A proline in a loop near the N-terminus is the landmark of this site, offering a rigid, nonpolar ring with an aspartate right next door. The target is a bacterial reactive intermediate/imine deaminase, and the binder is an antibody Fv. Every structure and effect below comes from modelling, so treat them as plausible predictions that nobody has measured.

Target sequence: MTPPKIILVPDLPTANPTYNHAVRLGDTIYVSGQIGIDPTTGELVSGGQIAEYQQALRNLETILQAAGSSLQRVVKTTIYMTDVSQLPALNRIYAGFFPLAPPAKTGVEVSRLAVGAKIEIEAIAAAGE

Starting Fv: VH: EVQLVESGGGLVQPKGSLKLSCAASGFSLKAWEMNWVRQAPGKGLEWVARIYAKSFGYVTYYADSVKDRFTISRDDSQSMLYLQMNNLKTEDTAMYYCVRGEFLYWGQGTSVTVSS VL: DIQMTQSPASLSASVGETVTITCRASGNINNNLAWFQQKQGKSPQLLVYNAETLADGVPSRFSGSGSGTQYSLKINSLQPEDFGSYYCQHISISSTTFGGGTKLEIK

The two are predicted to dock like this:
Amino acid sequence: MTPPKIILVPDLPTANPTYNHAVRLGDTIYVSGQIGIDPTTGELVSGGQIAEYQQALRNLETILQAAGSSLQRVVKTTIYMTDVSQLPALNRIYAGFFPLAPPAKTGVEVSRLAVGAKIEIEAIAAAGE
Amino acid sequence: EVQLVESGGGLVQPKGSLKLSCAASGFSLKAWEMNWVRQAPGKGLEWVARIYAKSFGYVTYYADSVKDRFTISRDDSQSMLYLQMNNLKTEDTAMYYCVRGEFLYWGQGTSVTVSS
Amino acid sequence: DIQMTQSPASLSASVGETVTITCRASGNINNNLAWFQQKQGKSPQLLVYNAETLADGVPSRFSGSGSGTQYSLKINSLQPEDFGSYYCQHISISSTTFGGGTKLEIK
């Protein structure tokens, strides 16, 4: 039985040590939900849900790279948004990060997210290139 | 450029006290957990203490060898990390390093000698 | 807490040789292991994290491997600048543990 492997990410702080940015089990990487925190400031980016989504997707890419994977290896995303009326703009941003073979996707509107975030994305990816 | 600069080391007598400082620049200290690591002359690395960011309540942890004698603290507004060392022993003689939480960035260290 | 046992404590090798340093954990650490190089008079530098991922700027002659409780750092084609001390490390929420170190001397 292959044990799970913790993925440390040197470019992202461990702001909450009760979970990891990612865990690998065999050939599968599970990525914790990402919000629009700028890793250099430690604050949510300004610009609302749209700007936060761009930053969360960049944070997701950073984690996948530290895990030896890539956005092209993502098989599933789940997006938690606070304003579904912005979905067309959010879809355009998403398409820029997943332009070729986009993963399976769930999008849902939620009442609130931690830290006052307006959007959060989690992902499941295949390991490797 | 991420930089960590320690200061406050020196010669101190046993049972004395000393406060080390670490000036952080090139990144937002408030986002990061921070550590102190020490190395006695000719010896290996020993972790001393960690302090988490405000988002985890500034929780602190210590190595057993320094627990109840040392206090790690931070001032995020001044981008400073501290180590208050009380009741010093000769075994505390070491180079003390300020280290960011992922252990990628280390300061150059400040030397502490505990001797009569 | 997890204990880290590093071996050998010292090692002599010639330029061009391949050397391996090992680290054993007292319990399963799920590849949460790093390797550091420290040259004399300098601060430690991260070489490998997540057991097998090279830090930026580290030459490809370095590699990490292992799982569970047993881990290794391998240096292929040893160069003169590789002389120094090497440490493994495990991080938990409440502590950090270093191995005892390996002093690598060039013959």

Binder residues carry HC or LC for heavy or light chain, numbered sequentially along each chain rather than by an antibody scheme. Residues without a prefix belong to the target, including that proline, Pro10.

At the outset, HC CDR1 covers Asp11 to Thr14 and reaches a second loop at Thr40 to Glu43, while HC CDR2 sits by Ala15 to Thr18. HC CDR3 and the LC framework meet at Pro10, and LC CDR1 and CDR2 follow Pro4 to Leu8. This design is the current lead to begin with.

The binder bearing HC A31S is predicted to engage the target about as tightly as the current lead. In this CDR1 position, alanine only grazes Pro13 and Gly42, while serine rests against Pro13. Elsewhere, HC Arg100 gains a hydrogen bond to the Pro10 backbone, but backbone bonds to Thr40 and Thr14 disappear. It looks like an even trade, and the alanine stays.

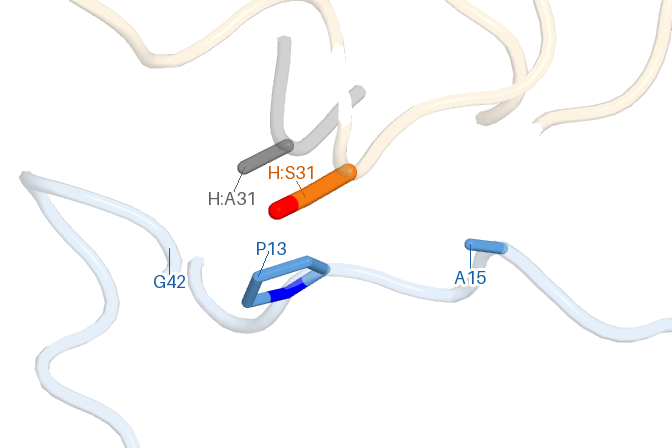
HC A31S near Pro13, Ala15 and Gly42, with the old side chain gray, the new one orange and target residues blue. Each close-up shows one of several predicted models, with close polar atoms joined by dashes; some don't hold up in repeat predictions, and the text doesn't count them.

A variant combining HC W32A, HC F56W and LC N30Y is expected to associate far less readily than the current lead. The model cannot place it reliably, so there are no new contacts to read. The replacements strip the CDR1 ring covering Asp11, Leu12 and Pro13, enlarge the CDR2 ring against Pro17 and Thr18, and add bulk in LC CDR1 beside Pro4 and Ile6. Any of these could be responsible, and none is kept.

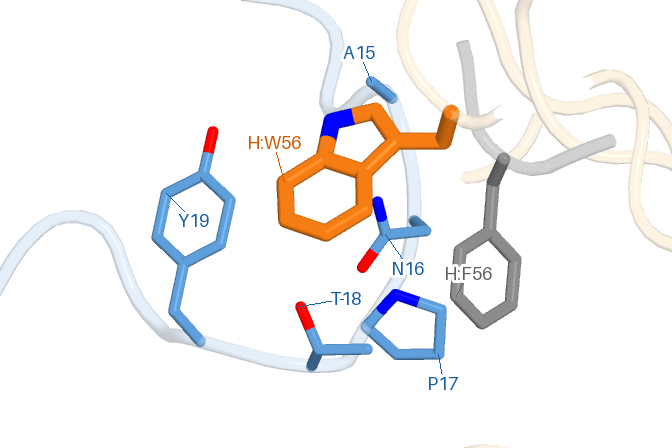
HC F56W beside the target loop from Ala15 to Tyr19.

Should the binder carry HC E102L, its predicted affinity rises sharply. The CDR3 glutamate lies against Pro10, whereas leucine touches Leu8 as well, and HC Leu104 and LC Leu46 also close around the proline. A carboxylate is costly to shield from water, so removing one from this nonpolar patch probably helps, even though LC Asp56 now sits near the like-charged Asp11. This variant becomes the current lead.

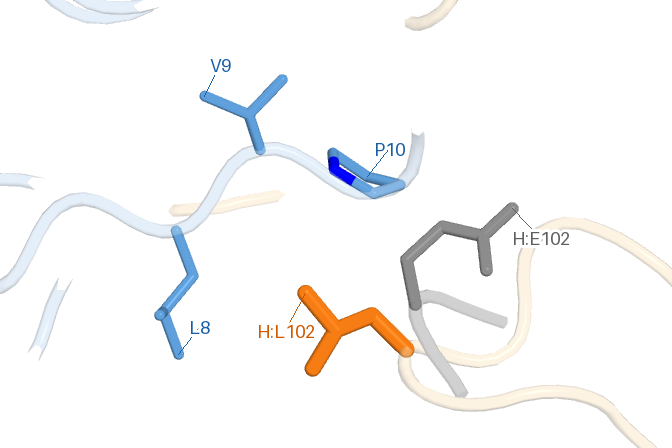
HC E102L with Leu8, Val9 and Pro10.

With LC Y49F, the modelled binder appears to hold the target about as tightly as before. This framework position leans on Pro10 with either side chain. Aromatic faces pair well with proline rings, and the hydroxyl seems to add little. The current lead keeps its tyrosine.

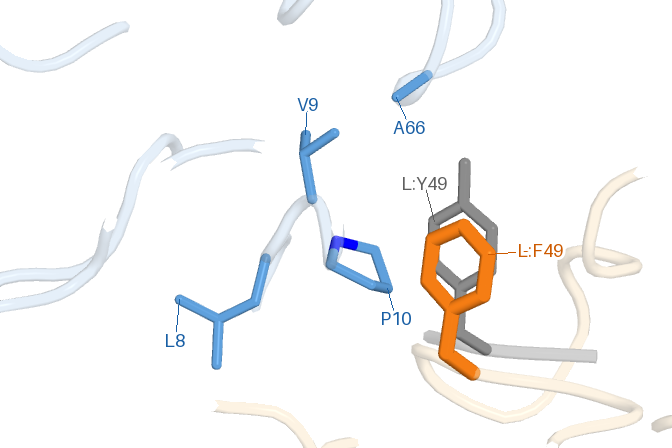
LC Y49F near Leu8, Val9, Pro10 and Ala66.

Predicted engagement falls steeply in the LC N32Y variant. The CDR1 asparagine sits against Ile6 on the target's first strand, and with tyrosine there is no dependable model of the complex. The ring may be too big for the space, though that is only an inference. The asparagine stays.

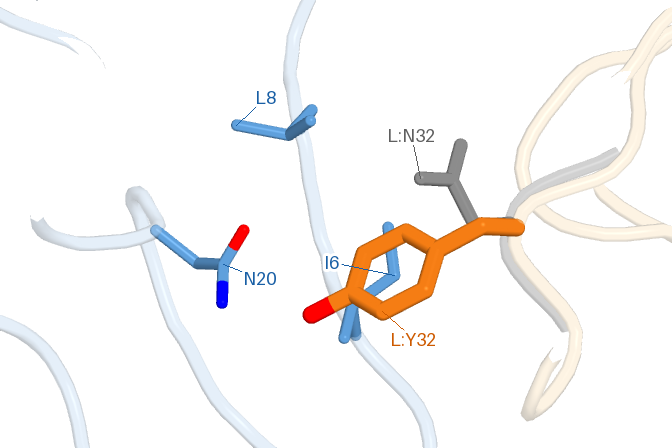
LC N32Y laid onto the earlier design's pose, near Ile6, Leu8 and Asn20.

The binder bearing HC S28G is predicted to engage more tightly than the current lead. Serine touches Thr41 and hydrogen bonds to its backbone. Glycine gives that up and forms a backbone-to-backbone bond with Thr40, one the starting design also had. HC Ala31 settles against Pro13, while LC Asn50 loses its packing against Leu8. Glycine's conformational freedom may let CDR1 fit the target loop more comfortably, and this variant takes over as the current lead.

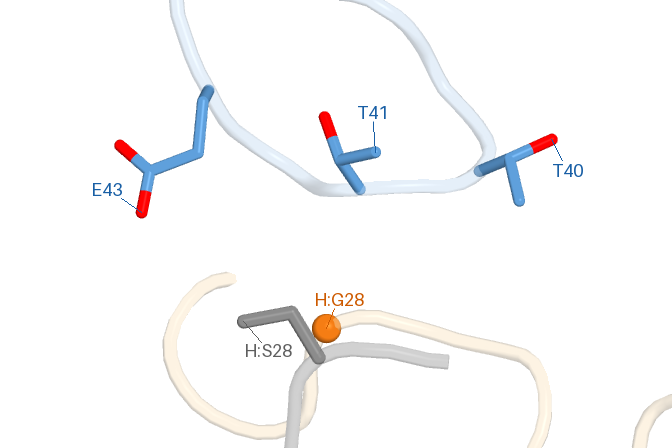
HC S28G next to Thr40, Thr41 and Glu43.

The HC E33Q variant is expected to associate about as readily as the current lead. The CDR1 glutamate hydrogen bonds to Thr14, whereas glutamine simply rests against it, and HC Ala31 picks up a backbone bond with Ala15. Apparently neither the charge nor that bond to Thr14 is essential. The replacement is not carried forward.

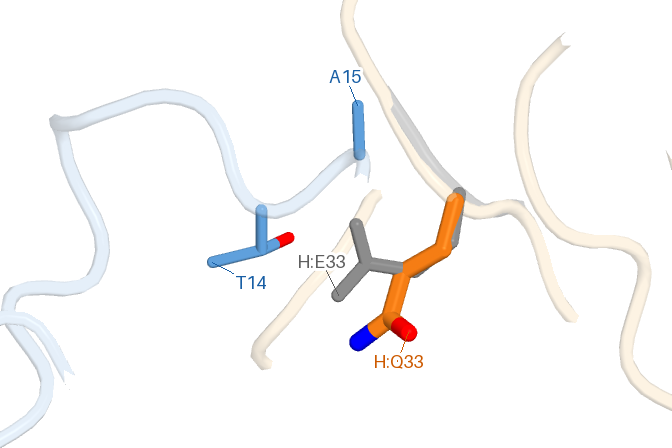
HC E33Q beside Thr14 and Ala15.

Give the binder HC F56N, HC L102S and LC Y49W together, and its computed affinity drops a long way. At HC 56, asparagine retains Pro17 but loses Asn16 and Thr18. At HC 102, serine keeps Pro10 and bonds to its backbone, but releases Leu8 and Val9. The new tryptophan spreads over Leu8, Val9, Pro10 and Ala66, while LC Thr53 loses its bond to the Ala66 backbone. Lost nonpolar coverage and crowding are both plausible causes, and the whole set is dropped.

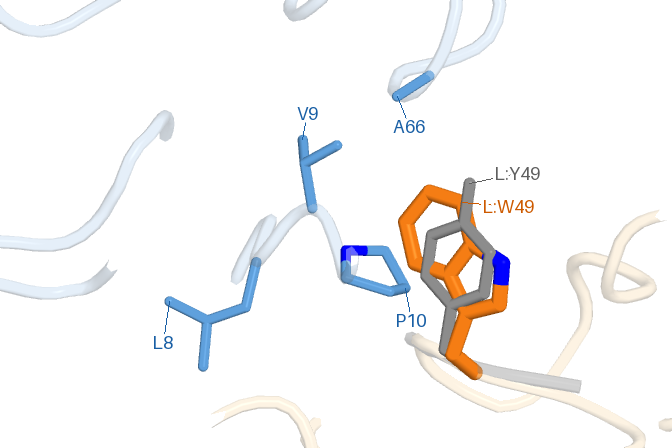
LC Y49W among Leu8, Val9, Pro10 and Ala66.

With LC E52F, the binder appears to bind less tightly in the model. The CDR2 glutamate forms a salt bridge with Lys5, while phenylalanine finds no lasting partner. The salt bridge from HC Arg100 to Asp11 also goes, despite small gains at Thr14 and Leu8. An acid seems better suited to facing this lysine than a hydrophobic ring, so the glutamate remains.

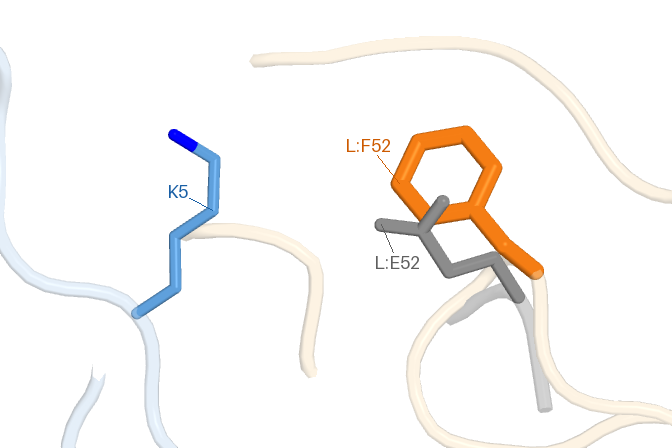
LC E52F and the target's Lys5.

Predicted engagement holds roughly steady in the HC L102T variant. Leucine spans Leu8, Val9 and Pro10. Threonine touches only the proline but hydrogen bonds to its backbone, and LC Asn50 regains Leu8. Since a small polar residue does as well, the earlier gain here may owe more to removing glutamate than to leucine itself. The current lead is unchanged.

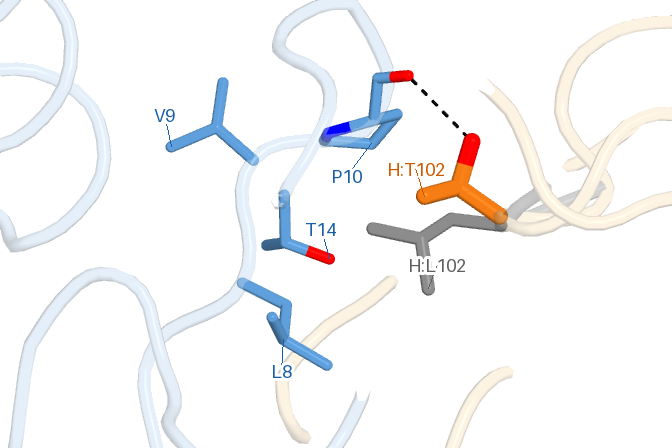
HC L102T with Leu8, Val9, Pro10 and Thr14.

The binder bearing HC A53T, HC S55H and LC T53R is predicted to engage more tightly than the current lead. In HC CDR2, threonine adds a hydrogen bond to the Ala15 backbone where alanine made no stable contact. Histidine remains peripheral like the serine before it, brushing Ala15 and Val115. In LC CDR2, arginine preserves the bond to the backbone of Ala66, in a target helix, and also lies against that residue. The credit cannot be divided, and all three pass into the new current lead.

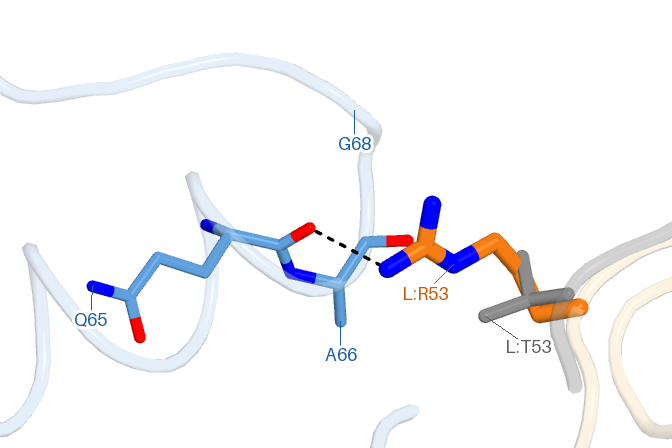
LC T53R near Gln65, Ala66 and Gly68.

A variant with HC F27L, HC Y52N and LC I93S is expected to associate far less readily than the current lead. The CDR1 leucine contacts Thr40 more fully than phenylalanine does. However, HC Tyr52 and LC Ile93, from CDR2 and CDR3 respectively, both press on Pro17, and their smaller polar successors only skim it. HC Trp32 also shifts from Asp11 and Leu12 toward Pro39, and HC Gly28 loses its bond to Thr40. Uncovering Pro17 is a reasonable suspect, but it is not tested alone. None of these is kept.

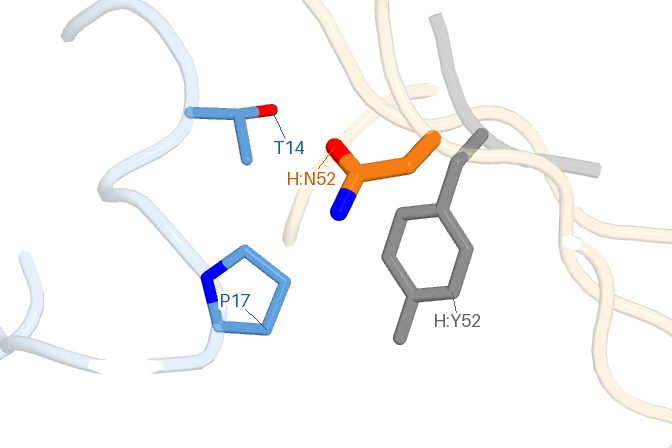
HC Y52N beside Thr14 and Pro17.

Should the binder carry HC W32V, its predicted affinity falls heavily. Tryptophan lies across Asp11, Leu12 and Pro13, while valine reaches only Pro13. HC Arg100 also loses its bond to the Pro10 backbone, and new contacts at Thr14 and Ala15 do not compensate. Valine is hydrophobic too, so the indole's breadth is probably what matters. The tryptophan stays.

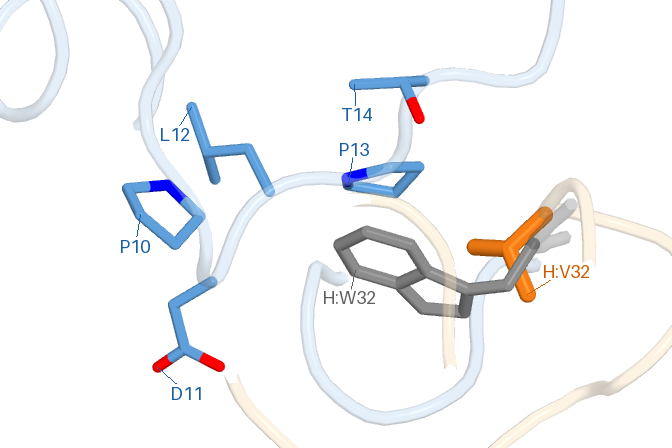
HC W32V along the loop from Pro10 to Thr14.

With HC L104I, the modelled binder appears to hold the target less tightly. Both isomers touch Pro10 from CDR3, and LC Asn50 even recovers Leu8, so the contacts do not explain the loss. Branching closer to the backbone may fit less well here. The leucine is retained.

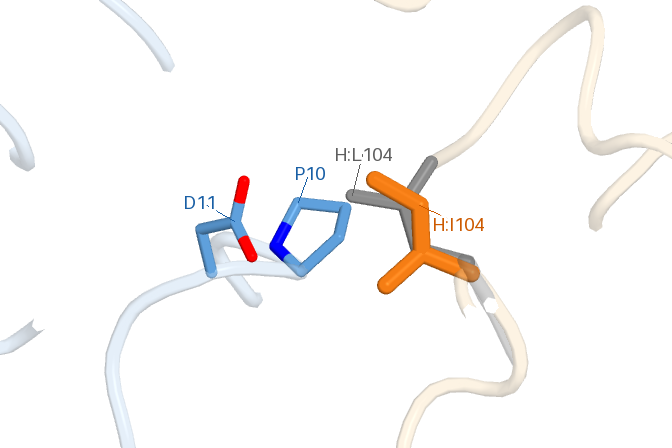
HC L104I near Pro10 and Asp11.

Engagement by the variant carrying HC A31R, HC R100Y and LC N31S is predicted to weaken greatly, and no trustworthy bound arrangement emerges. A long, charged side chain replaces the alanine tucked against Pro13 and Gly42. CDR3 loses the arginine that pairs with Asp11 and bonds to the Pro10 backbone, and LC CDR1 is shortened where it meets Lys5. Their effects cannot be separated, and the current lead stands.

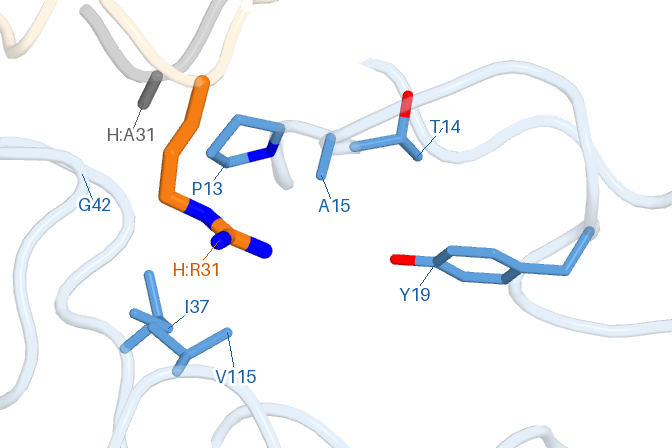
HC A31R with nearby target residues including Pro13, Thr14, Ala15 and Gly42.

The binder bearing HC L102H is predicted to engage about as tightly as the current lead. Histidine keeps leucine's contacts with Leu8 and Pro10, adds Pro13, and hydrogen bonds to the backbones of Val9 and Leu12. Meanwhile, HC Arg100 loses its bond to Pro10 and HC Phe56 lets go of Thr18. Those losses, plus the cost of burying polar atoms, may cancel the gains. The leucine stays.

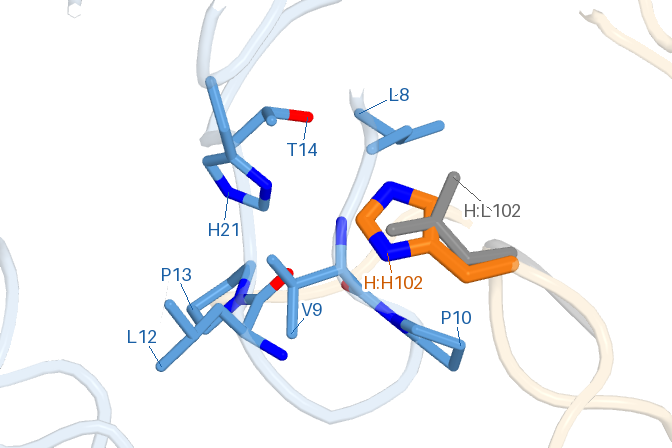
HC L102H among Leu8, Val9, Pro10, Leu12 and Pro13.

A variant combining HC R100A, LC Y49P and LC R53Q is expected to associate far less readily than the current lead, and the model settles on no convincing complex. The replacements remove the arginine paired with Asp11, exchange the aromatic ring at Pro10 for a proline that could distort the framework, and shorten the side chain against Ala66. No single cause can be picked out, and the set is discarded.

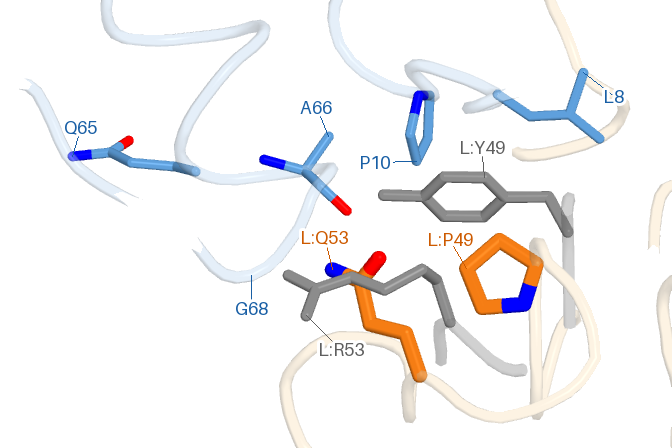
LC R53Q and LC Y49P near Leu8, Pro10, Gln65, Ala66 and Gly68.

The best design overall carries HC S28G, HC A53T, HC S55H, HC E102L and LC T53R. Its interface is modelled with confidence, and it is predicted to bind far better than the start.

Final Fv: VH: EVQLVESGGGLVQPKGSLKLSCAASGFGLKAWEMNWVRQAPGKGLEWVARIYTKHFGYVTYYADSVKDRFTISRDDSQSMLYLQMNNLKTEDTAMYYCVRGLFLYWGQGTSVTVSS VL: DIQMTQSPASLSASVGETVTITCRASGNINNNLAWFQQKQGKSPQLLVYNAERLADGVPSRFSGSGSGTQYSLKINSLQPEDFGSYYCQHISISSTTFGGGTKLEIK

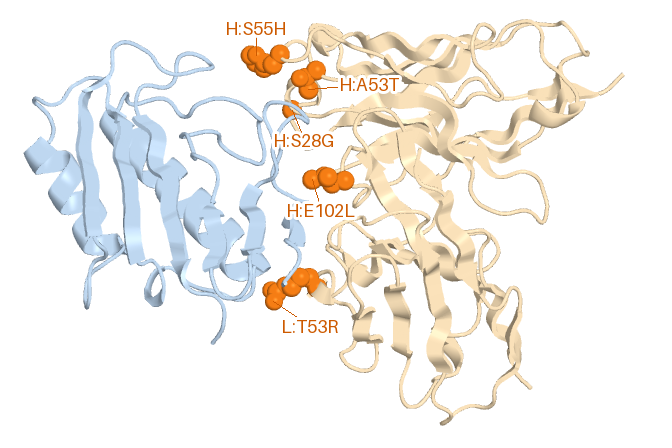
The final complex, with the target pale blue, the binder pale orange and side chains that differ from the start shown as orange spheres.

For this target, the predictions favor a largely nonpolar enclosure for Pro10: leucine at HC 104 and LC 46, tyrosine or phenylalanine at LC 49, and an uncharged residue at HC 102, where leucine, threonine and histidine perform alike. They also favor the broad ring of HC Trp32 over Asp11 to Pro13, glycine at HC 28 beside Thr40, and glutamate at LC 52, although its salt bridge to Lys5 is not a steady feature of the final model.

The evidence is less direct for positions changed only in groups. It points toward keeping HC Arg100 opposite Asp11 and surrounding Pro17 with HC Tyr52, HC Phe56 and LC Ile93. HC Thr53 and LC Arg53, which bond to the backbones of Ala15 and Ala66, are favored as a set with HC His55.

What the predictions argue against is glutamate at HC 102, a small side chain at HC 32, isoleucine at HC 104, phenylalanine at LC 52, and a bulky ring at LC 32 against Ile6.